# Editing a minibinder against a Crossiella DUF4259 protein

The target was a DUF4259 domain-containing protein from Crossiella, possibly a single domain of it, and the binder was a helical design of 87 residues.

Target sequence: MMPLFQETPTPELAAAGLRLSIAPPERTPLWAAHWLTEDLDGTDLRLLAGMSGQDLDEVRAVLPWALAEAGAPEPEPELGAAARVVFTALARACADGLATEEQLLHAVDWICRATGYDEAVLAAPLAQVLAVEGEWTGLGGRDRATLRAEIRAAVTAQLDPPG

Starting design: MIEILRKFVKLFRRTGLEEEANKMEELINLLEKENSEEAKEILFNLIYKELQKAYLKIIGDKDKAKEFAKLWYELIKEIERELRENQ

Structure prediction before any mutation:
């Protein structure tokens, strides 16, 4: 499971992760139950919270409506917008010390693969760490301190994009 | 886990779901005394289904649904915690 989704995400992050197919739809009933305890409410949010998560057709039928009720600005975001949300959350987690550089590299690699290396996803500043991932896993690459510096630069670019 | 399940029983009685509360309490008592891991899983699945049925009866009341959701979230997080500690 992607580290960003081990605990209950924000509704915006949930919508983005589901759009990228990196969030587990079977856990959304638990997230809905959690959101209900945080002064969020709605008919579809309540319905989702009561589901087992094992019938994904049932989950998907209510999910956009439940996400809207939970406060997601866009329950079904475009791919590039979803990538921006997820990469920003991942960059923030790394900057805050909640994820290691290695975890970040693996997550970015997974996201890019899961989306078929879509150009809208690759356009994100954090996607540039794909070049570092190859050297990180290889025996003949640049030293780890140099690679970590490049990763941190990509994190900074994601969190504070130019213009 | 058992403590949270008994809180559901109290919620059901407070909200007028007396028959559901009685059935739930019987299942919880059986689960508490059971030693077989296979039998425990079966009993928990029955408890899970009874919780879902009861939820659908109170889902139209915002405050009752919120109380249920709080206990439900606590139950699932407790189960996940126990599984991590036993792995």
């Amino acid at each position: 499971m992607m580290p960003l989704f081990q605990e209950t995400p924000t509704p915006e992050l949930a919508a983005a992760g589901l759009r990228l197919s990196i969030a587990p739809p079977e856990r959304t009933p638990l997230w809905a139950a959690h959101w209900l305890t945080e002064d969020l409410d709605g008919t579809d949010l309540r319905l989702l919270a009561g589901m087992s998560g094992q019938d994904l057709d049932e989950v998907r039928a209510v999910l956009p409506w439940a996400l809207a009720e939970a406060g997601a600005p866009e329950p079904e975001p475009e791919l590039g917008a979803a990538a921006r949300v997820v990469f920003t959350a991942l960059a923030r987690a790394c900057a805050d010390g909640l994820a290691t550089e290695e975890q970040l590299l693996h997550a970015v690699d997974w996201i890019c693969r899961a989306t078929g290396y879509d150009e809208a996803v690759l356009a994100a500043p954090l996607a540039q760490v794909l070049a570092v991932e190859g050297e990180w896993t290889g025996l003949g690459g640049r030293d780890r301190a140099t690679l970590r510096a490049e990763i941190r630069a990509a994190v900074t670019a994601q969190l504070d994009p130019p213009g | 886990m058992i403590e949270i399940l008994r809180k559901f029983v109290k919620l059901f009685r407070r909200t007028g779901l007396e028959e559901e509360a009685n059935k739930m309490e019987e299942l919880i008592n059986l689960l508490e005394k059971e030693n077989s891991e296979e039998a425990k899983e079966i009993l928990f699945n029955l408890i899970y289904k009874e919780l879902q049925k009861a939820y659908l009866k109170i889902i139209g009341d915002k405050d009752k649904a919120k109380e249920f959701a709080k206990l439900w979230y606590e139950l699932i997080k407790e189960i996940e915690r126990e599984l991590r500690e036993n792995q």

The binder sat on the target through its third and fourth helices and the loop between them. Its Gln52, Tyr55, Ile59 and Gly60 gathered around target Arg46 to Gly50. The fourth helix lay across target Leu30, Ala33, His34 and Leu36, with salt bridges to Asp39 near one end and to Glu7 and Arg27 near the other.

All structures and outcomes here were computed from a structural model, and remain plausible predictions without experimental confirmation. Each candidate was compared with the template, the best design up to that point.

## 1. p.Gln52Leu

The edit p.Gln52Leu was predicted to destabilize the complex severely. Gln52, on the third helix, had hydrogen-bonded to the backbone of target Gly50. Leucine has no polar group to offer there, which may explain why the model found no reliable placement for the binder.

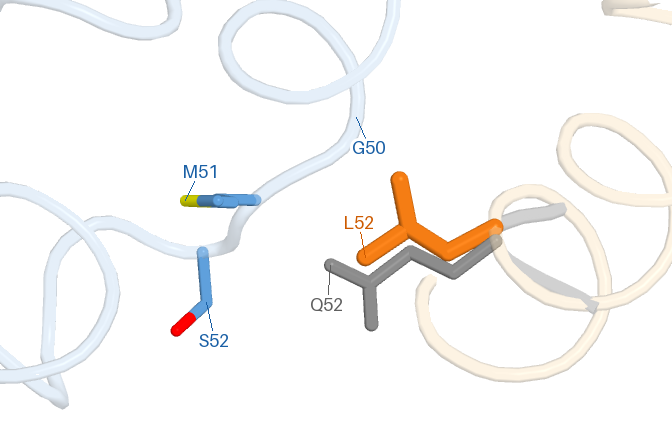
p.Gln52Leu laid onto the template's pose near target Gly50, Met51 and Ser52, with the old side chain gray, the new one orange and target residues blue. Here and below, any dashes link polar atoms that lie close in one sampled model; the text follows the consensus of the predictions, so the two can differ.

## 2. p.Glu80Arg

With p.Glu80Arg, the candidate was a far poorer predicted binder. Glu80, late in the fourth helix, had formed a salt bridge with target Arg27. Reversing the charge presumably turned attraction into repulsion, and the binding mode became uncertain.

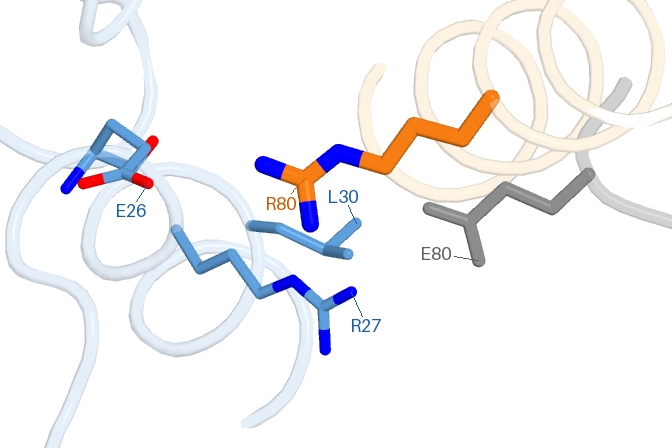
p.Glu80Arg beside target Glu26, Arg27 and Leu30.

## 3. p.Ile59Val

The edit p.Ile59Val was expected to reduce affinity. In the loop, Ile59 had rested against target Arg46 and Leu47 and hydrogen-bonded to Arg46 through its own backbone. Valine preserved the Arg46 interactions but, one carbon smaller, no longer reached Leu47, the likely source of the loss.

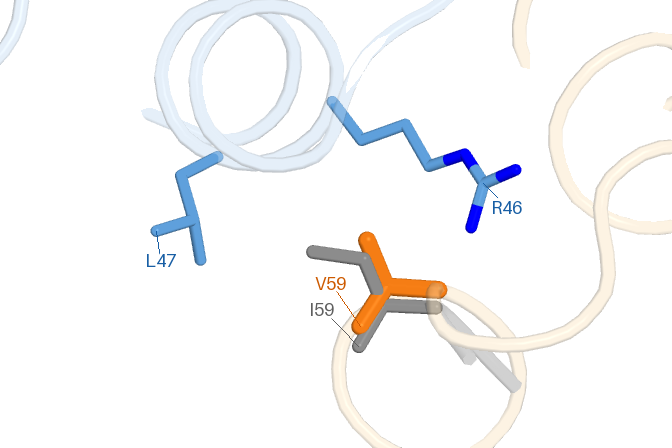
p.Ile59Val beside target Arg46 and Leu47.

## 4. p.Tyr73Asn

Predicted affinity fell sharply with p.Tyr73Asn. Tyr73, midway along the fourth helix, had covered target Leu30 and His34 and hydrogen-bonded to the histidine. Asparagine is polar but probably too small to replace the ring, and no dependable pose emerged.

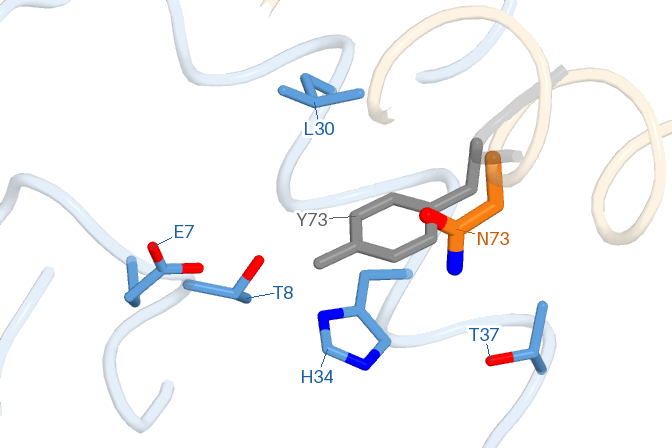
p.Tyr73Asn laid onto the template's pose near target Leu30, His34 and Thr37.

## 5. p.Gln52Asp

The p.Gln52Asp candidate was a much poorer predicted binder, and the model could not place it with confidence. Aspartate is shorter than glutamine and normally cannot donate a hydrogen bond, so it was probably unable to engage the backbone of target Gly50.

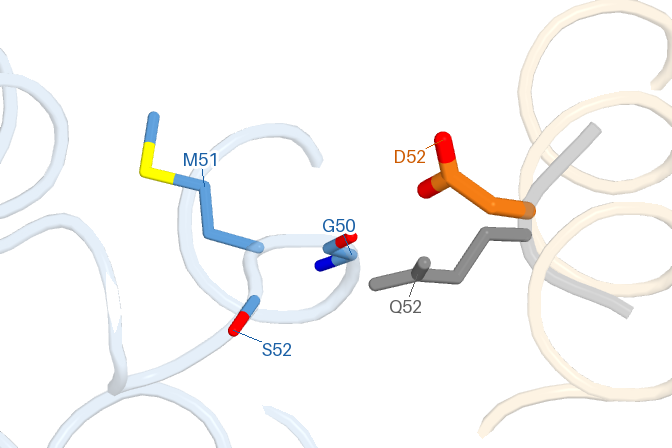
p.Gln52Asp beside target Gly50, Met51 and Ser52.

## 6. p.Ile59Glu

A large destabilization of the complex was predicted for p.Ile59Glu, with no settled pose. Although target Arg46 offered an opposite charge nearby, isoleucine had been supplying nonpolar contact with it and Leu47. Glutamate, like valine, apparently could not reproduce that fit.

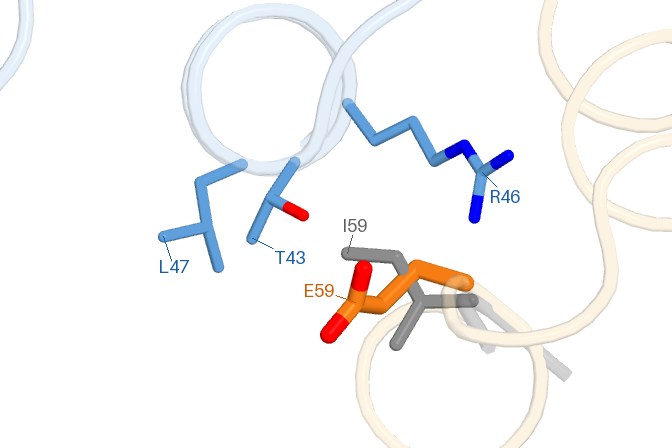
p.Ile59Glu beside target Thr43, Arg46 and Leu47.

## 7. p.Lys77Tyr

The edit p.Lys77Tyr was expected to reduce affinity greatly. Lys77, on the fourth helix, had paired with target Glu7 while lying near the like-charged Arg27. Tyrosine removed both attraction and repulsion, and the pose became unreliable, suggesting that the salt bridge mattered more.

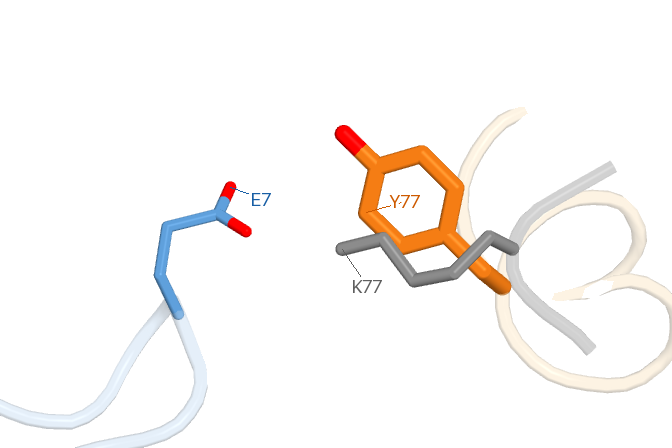
p.Lys77Tyr beside target Glu7.

## 8. p.Arg81Glu

The edit p.Arg81Glu was predicted to stabilize the complex, and the candidate became the template. Neither side chain at this fourth-helix position held a steady target contact. Elsewhere, binder Tyr48 settled against target Ser52, and binder Ala65 against Arg46. A more negative helix end may have suited target Arg27, but that explanation was indirect.

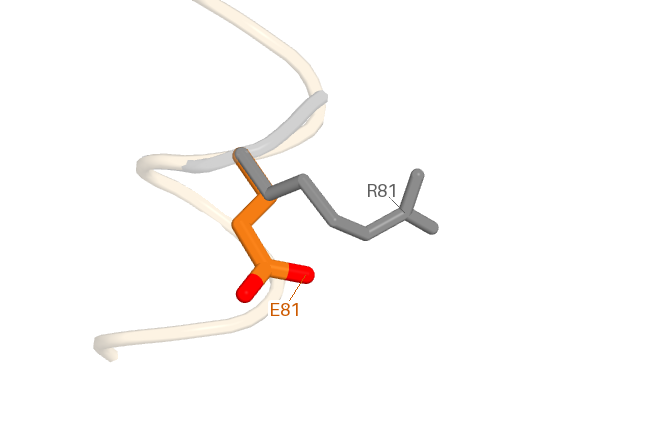
p.Arg81Glu, with no target residue close enough to draw.

## 9. p.Gln52Glu

Introducing p.Gln52Glu gave a poorer predicted binder. Glutamate matched glutamine's length yet lost the hydrogen bond, only grazing target Gly50 and Ser52. Binder Lys70 picked up target Thr37, while Ala65 left Arg46. Together with leucine and aspartate, this pointed to a need for the amide's hydrogen-bond donor.

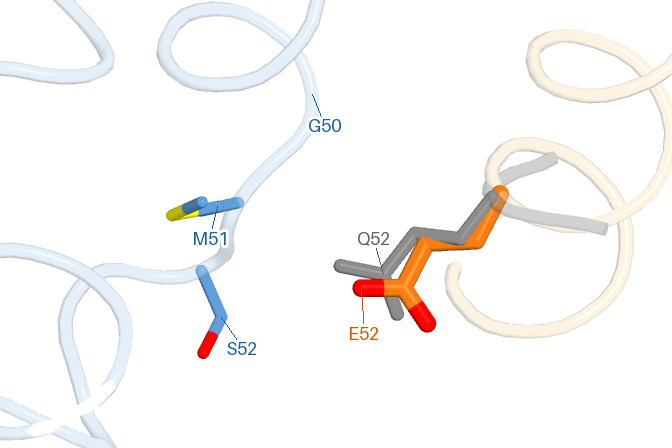
p.Gln52Glu beside target Gly50, Met51 and Ser52.

## 10. p.Tyr48Lys

The edit p.Tyr48Lys was expected to enhance affinity and was carried forward. On the third helix, lysine gave up tyrosine's contact with target Ser52 and made no lasting one of its own. However, binder Lys66 now hydrogen-bonded to the target Leu40 backbone and leaned on Asp41, while Lys70 met Thr37. A small shift in seating may have been responsible.

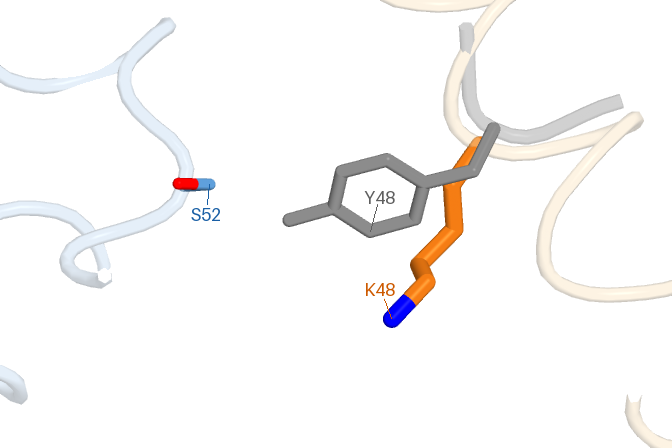
p.Tyr48Lys beside target Ser52.

## 11. p.Ile76Gly

With p.Ile76Gly, the candidate was a better predicted binder and replaced the template. Ile76, on the fourth helix, had pressed against target Leu30, which glycine scarcely reached. The recent Lys66 and Lys70 contacts also disappeared. In exchange, binder Trp72, one turn away, hydrogen-bonded to the target Ala49 backbone and lay against Gly50. Glycine usually weakens helices, but removing bulk here probably let the tryptophan settle.

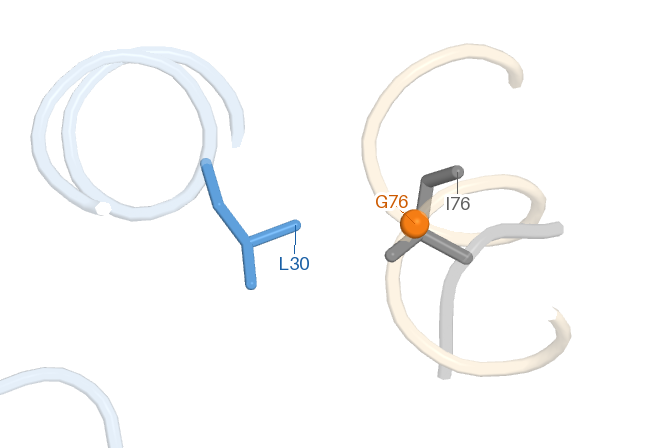
p.Ile76Gly beside target Leu30.

## 12. p.Ala65Thr

Predicted affinity was essentially unchanged by p.Ala65Thr, and the template stayed. Threonine, early in the fourth helix, touched target Arg46 as alanine had, although binder Gly60 lost its backbone hydrogen bond to that residue. The extra bulk seemed tolerated without being useful.

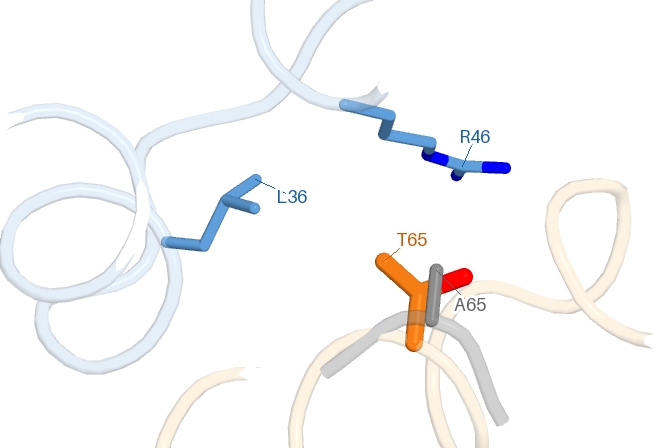
p.Ala65Thr beside target Leu36 and Arg46.

## 13. p.Ala69Gln

The edit p.Ala69Gln was predicted to destabilize the complex strongly. Ala69 had fitted its methyl group against target Ala33 and Leu36. A long polar side chain probably had no room in this nonpolar spot, and the model produced no convincing pose.

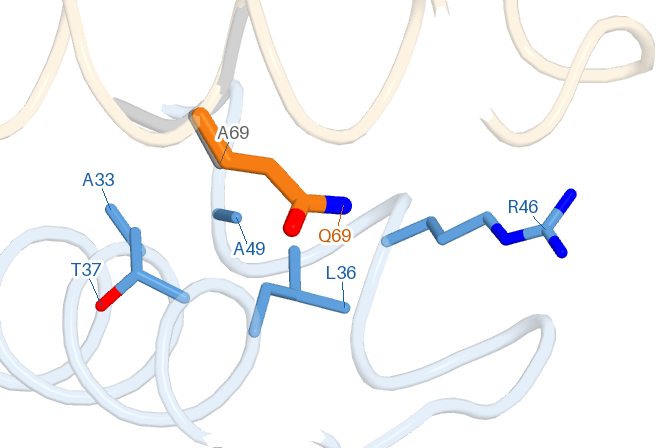
p.Ala69Gln laid onto the template's pose near target Ala33, Leu36 and Thr37.

## 14. p.Gly76His

The p.Gly76His candidate was a poorer predicted binder. Histidine restored contact with target Leu30, but binder Trp72 no longer rested on Gly50. As with isoleucine, bulk at position 76 appeared to cost more through the tryptophan than it gained directly.

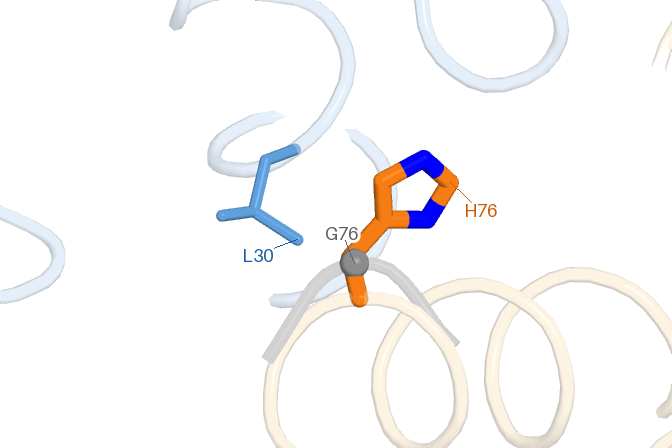
p.Gly76His beside target Leu30.

## 15. p.Lys77Tyr

On the updated template, p.Lys77Tyr was expected to reduce affinity substantially. Tyrosine gave up the salt bridge with target Glu7 and merely brushed Leu30. The same result in both backgrounds supported a role for the positive charge.

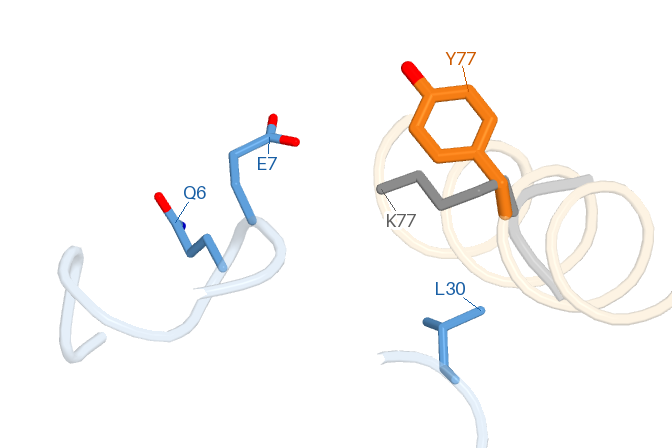
p.Lys77Tyr beside target Gln6, Glu7 and Leu30.

## 16. p.Thr15Asn

The edit p.Thr15Asn was predicted to stabilize the complex and joined the template. Position 15 lay on the first helix, where neither threonine nor asparagine consistently touched the target. The contacts did not explain the gain.

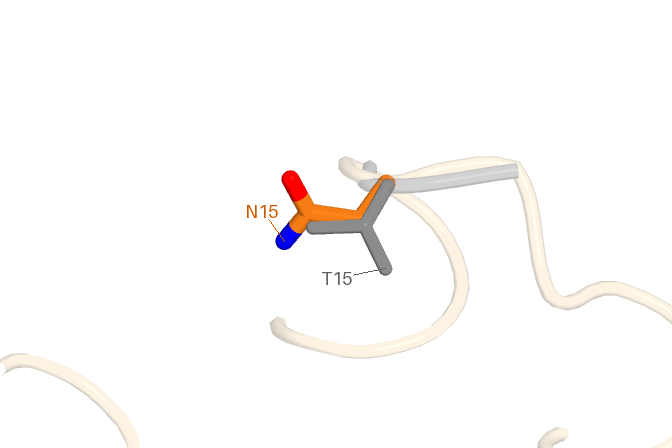
p.Thr15Asn, with no target residue close enough to draw.

## 17. p.Tyr55Phe

A large drop in affinity was expected from p.Tyr55Phe. The ring, on the third helix, still lay against target Arg46 and Gly50, but without the hydroxyl it could not hydrogen-bond to the Arg46 backbone. Binder Gly60 also lost its bond to Arg46, and Trp72 its bond to the target Met51 backbone. The hydroxyl therefore seemed to hold the surrounding interface in register.

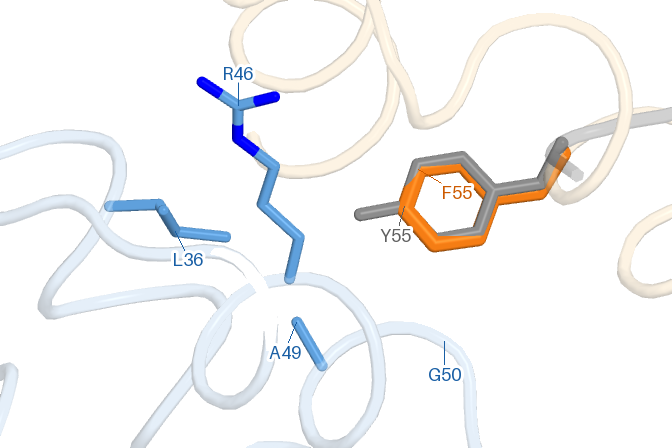
p.Tyr55Phe beside target Leu36, Arg46, Ala49 and Gly50.

## The final design

The best design was candidate 16, carrying p.Thr15Asn + p.Tyr48Lys + p.Ile76Gly + p.Arg81Glu. It was a far better predicted binder than the starting design, and its interface was modelled with confidence.

Final sequence: MIEILRKFVKLFRRNGLEEEANKMEELINLLEKENSEEAKEILFNLIKKELQKAYLKIIGDKDKAKEFAKLWYELGKEIEEELRENQ

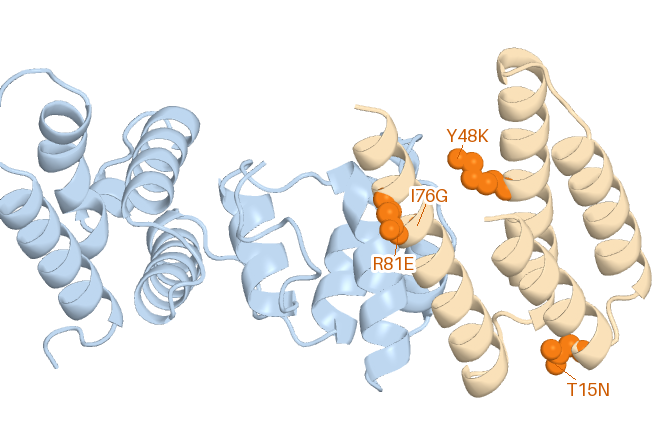
The whole final complex, with the target pale blue, the binder pale orange and side chains that differ from the start as orange spheres.

## What this target wants from a binder

The predictions favored hydrogen bonds to the target backbone between Arg46 and Met51, supplied by the binder's Gln52 amide, Tyr55 hydroxyl and Trp72 indole. Trp72 was never edited, so its importance was inferred from its contacts. Nonpolar fit called for isoleucine at binder position 59 to reach target Leu47, a small residue at 69 against Ala33 and Leu36, and tyrosine at 73 over Leu30 and His34. Binder Lys77 and Glu80 provided the favored charges opposite target Glu7 and Arg27.

The predictions argued against removing those donors or charges, shrinking 59 or 73, putting an acid at 59, and crowding 69 or 76, where glycine appeared to leave Trp72 room. They also favored Asn15, Lys48 and Glu81, none of which steadily touched the target, so those gains are the hardest to generalize.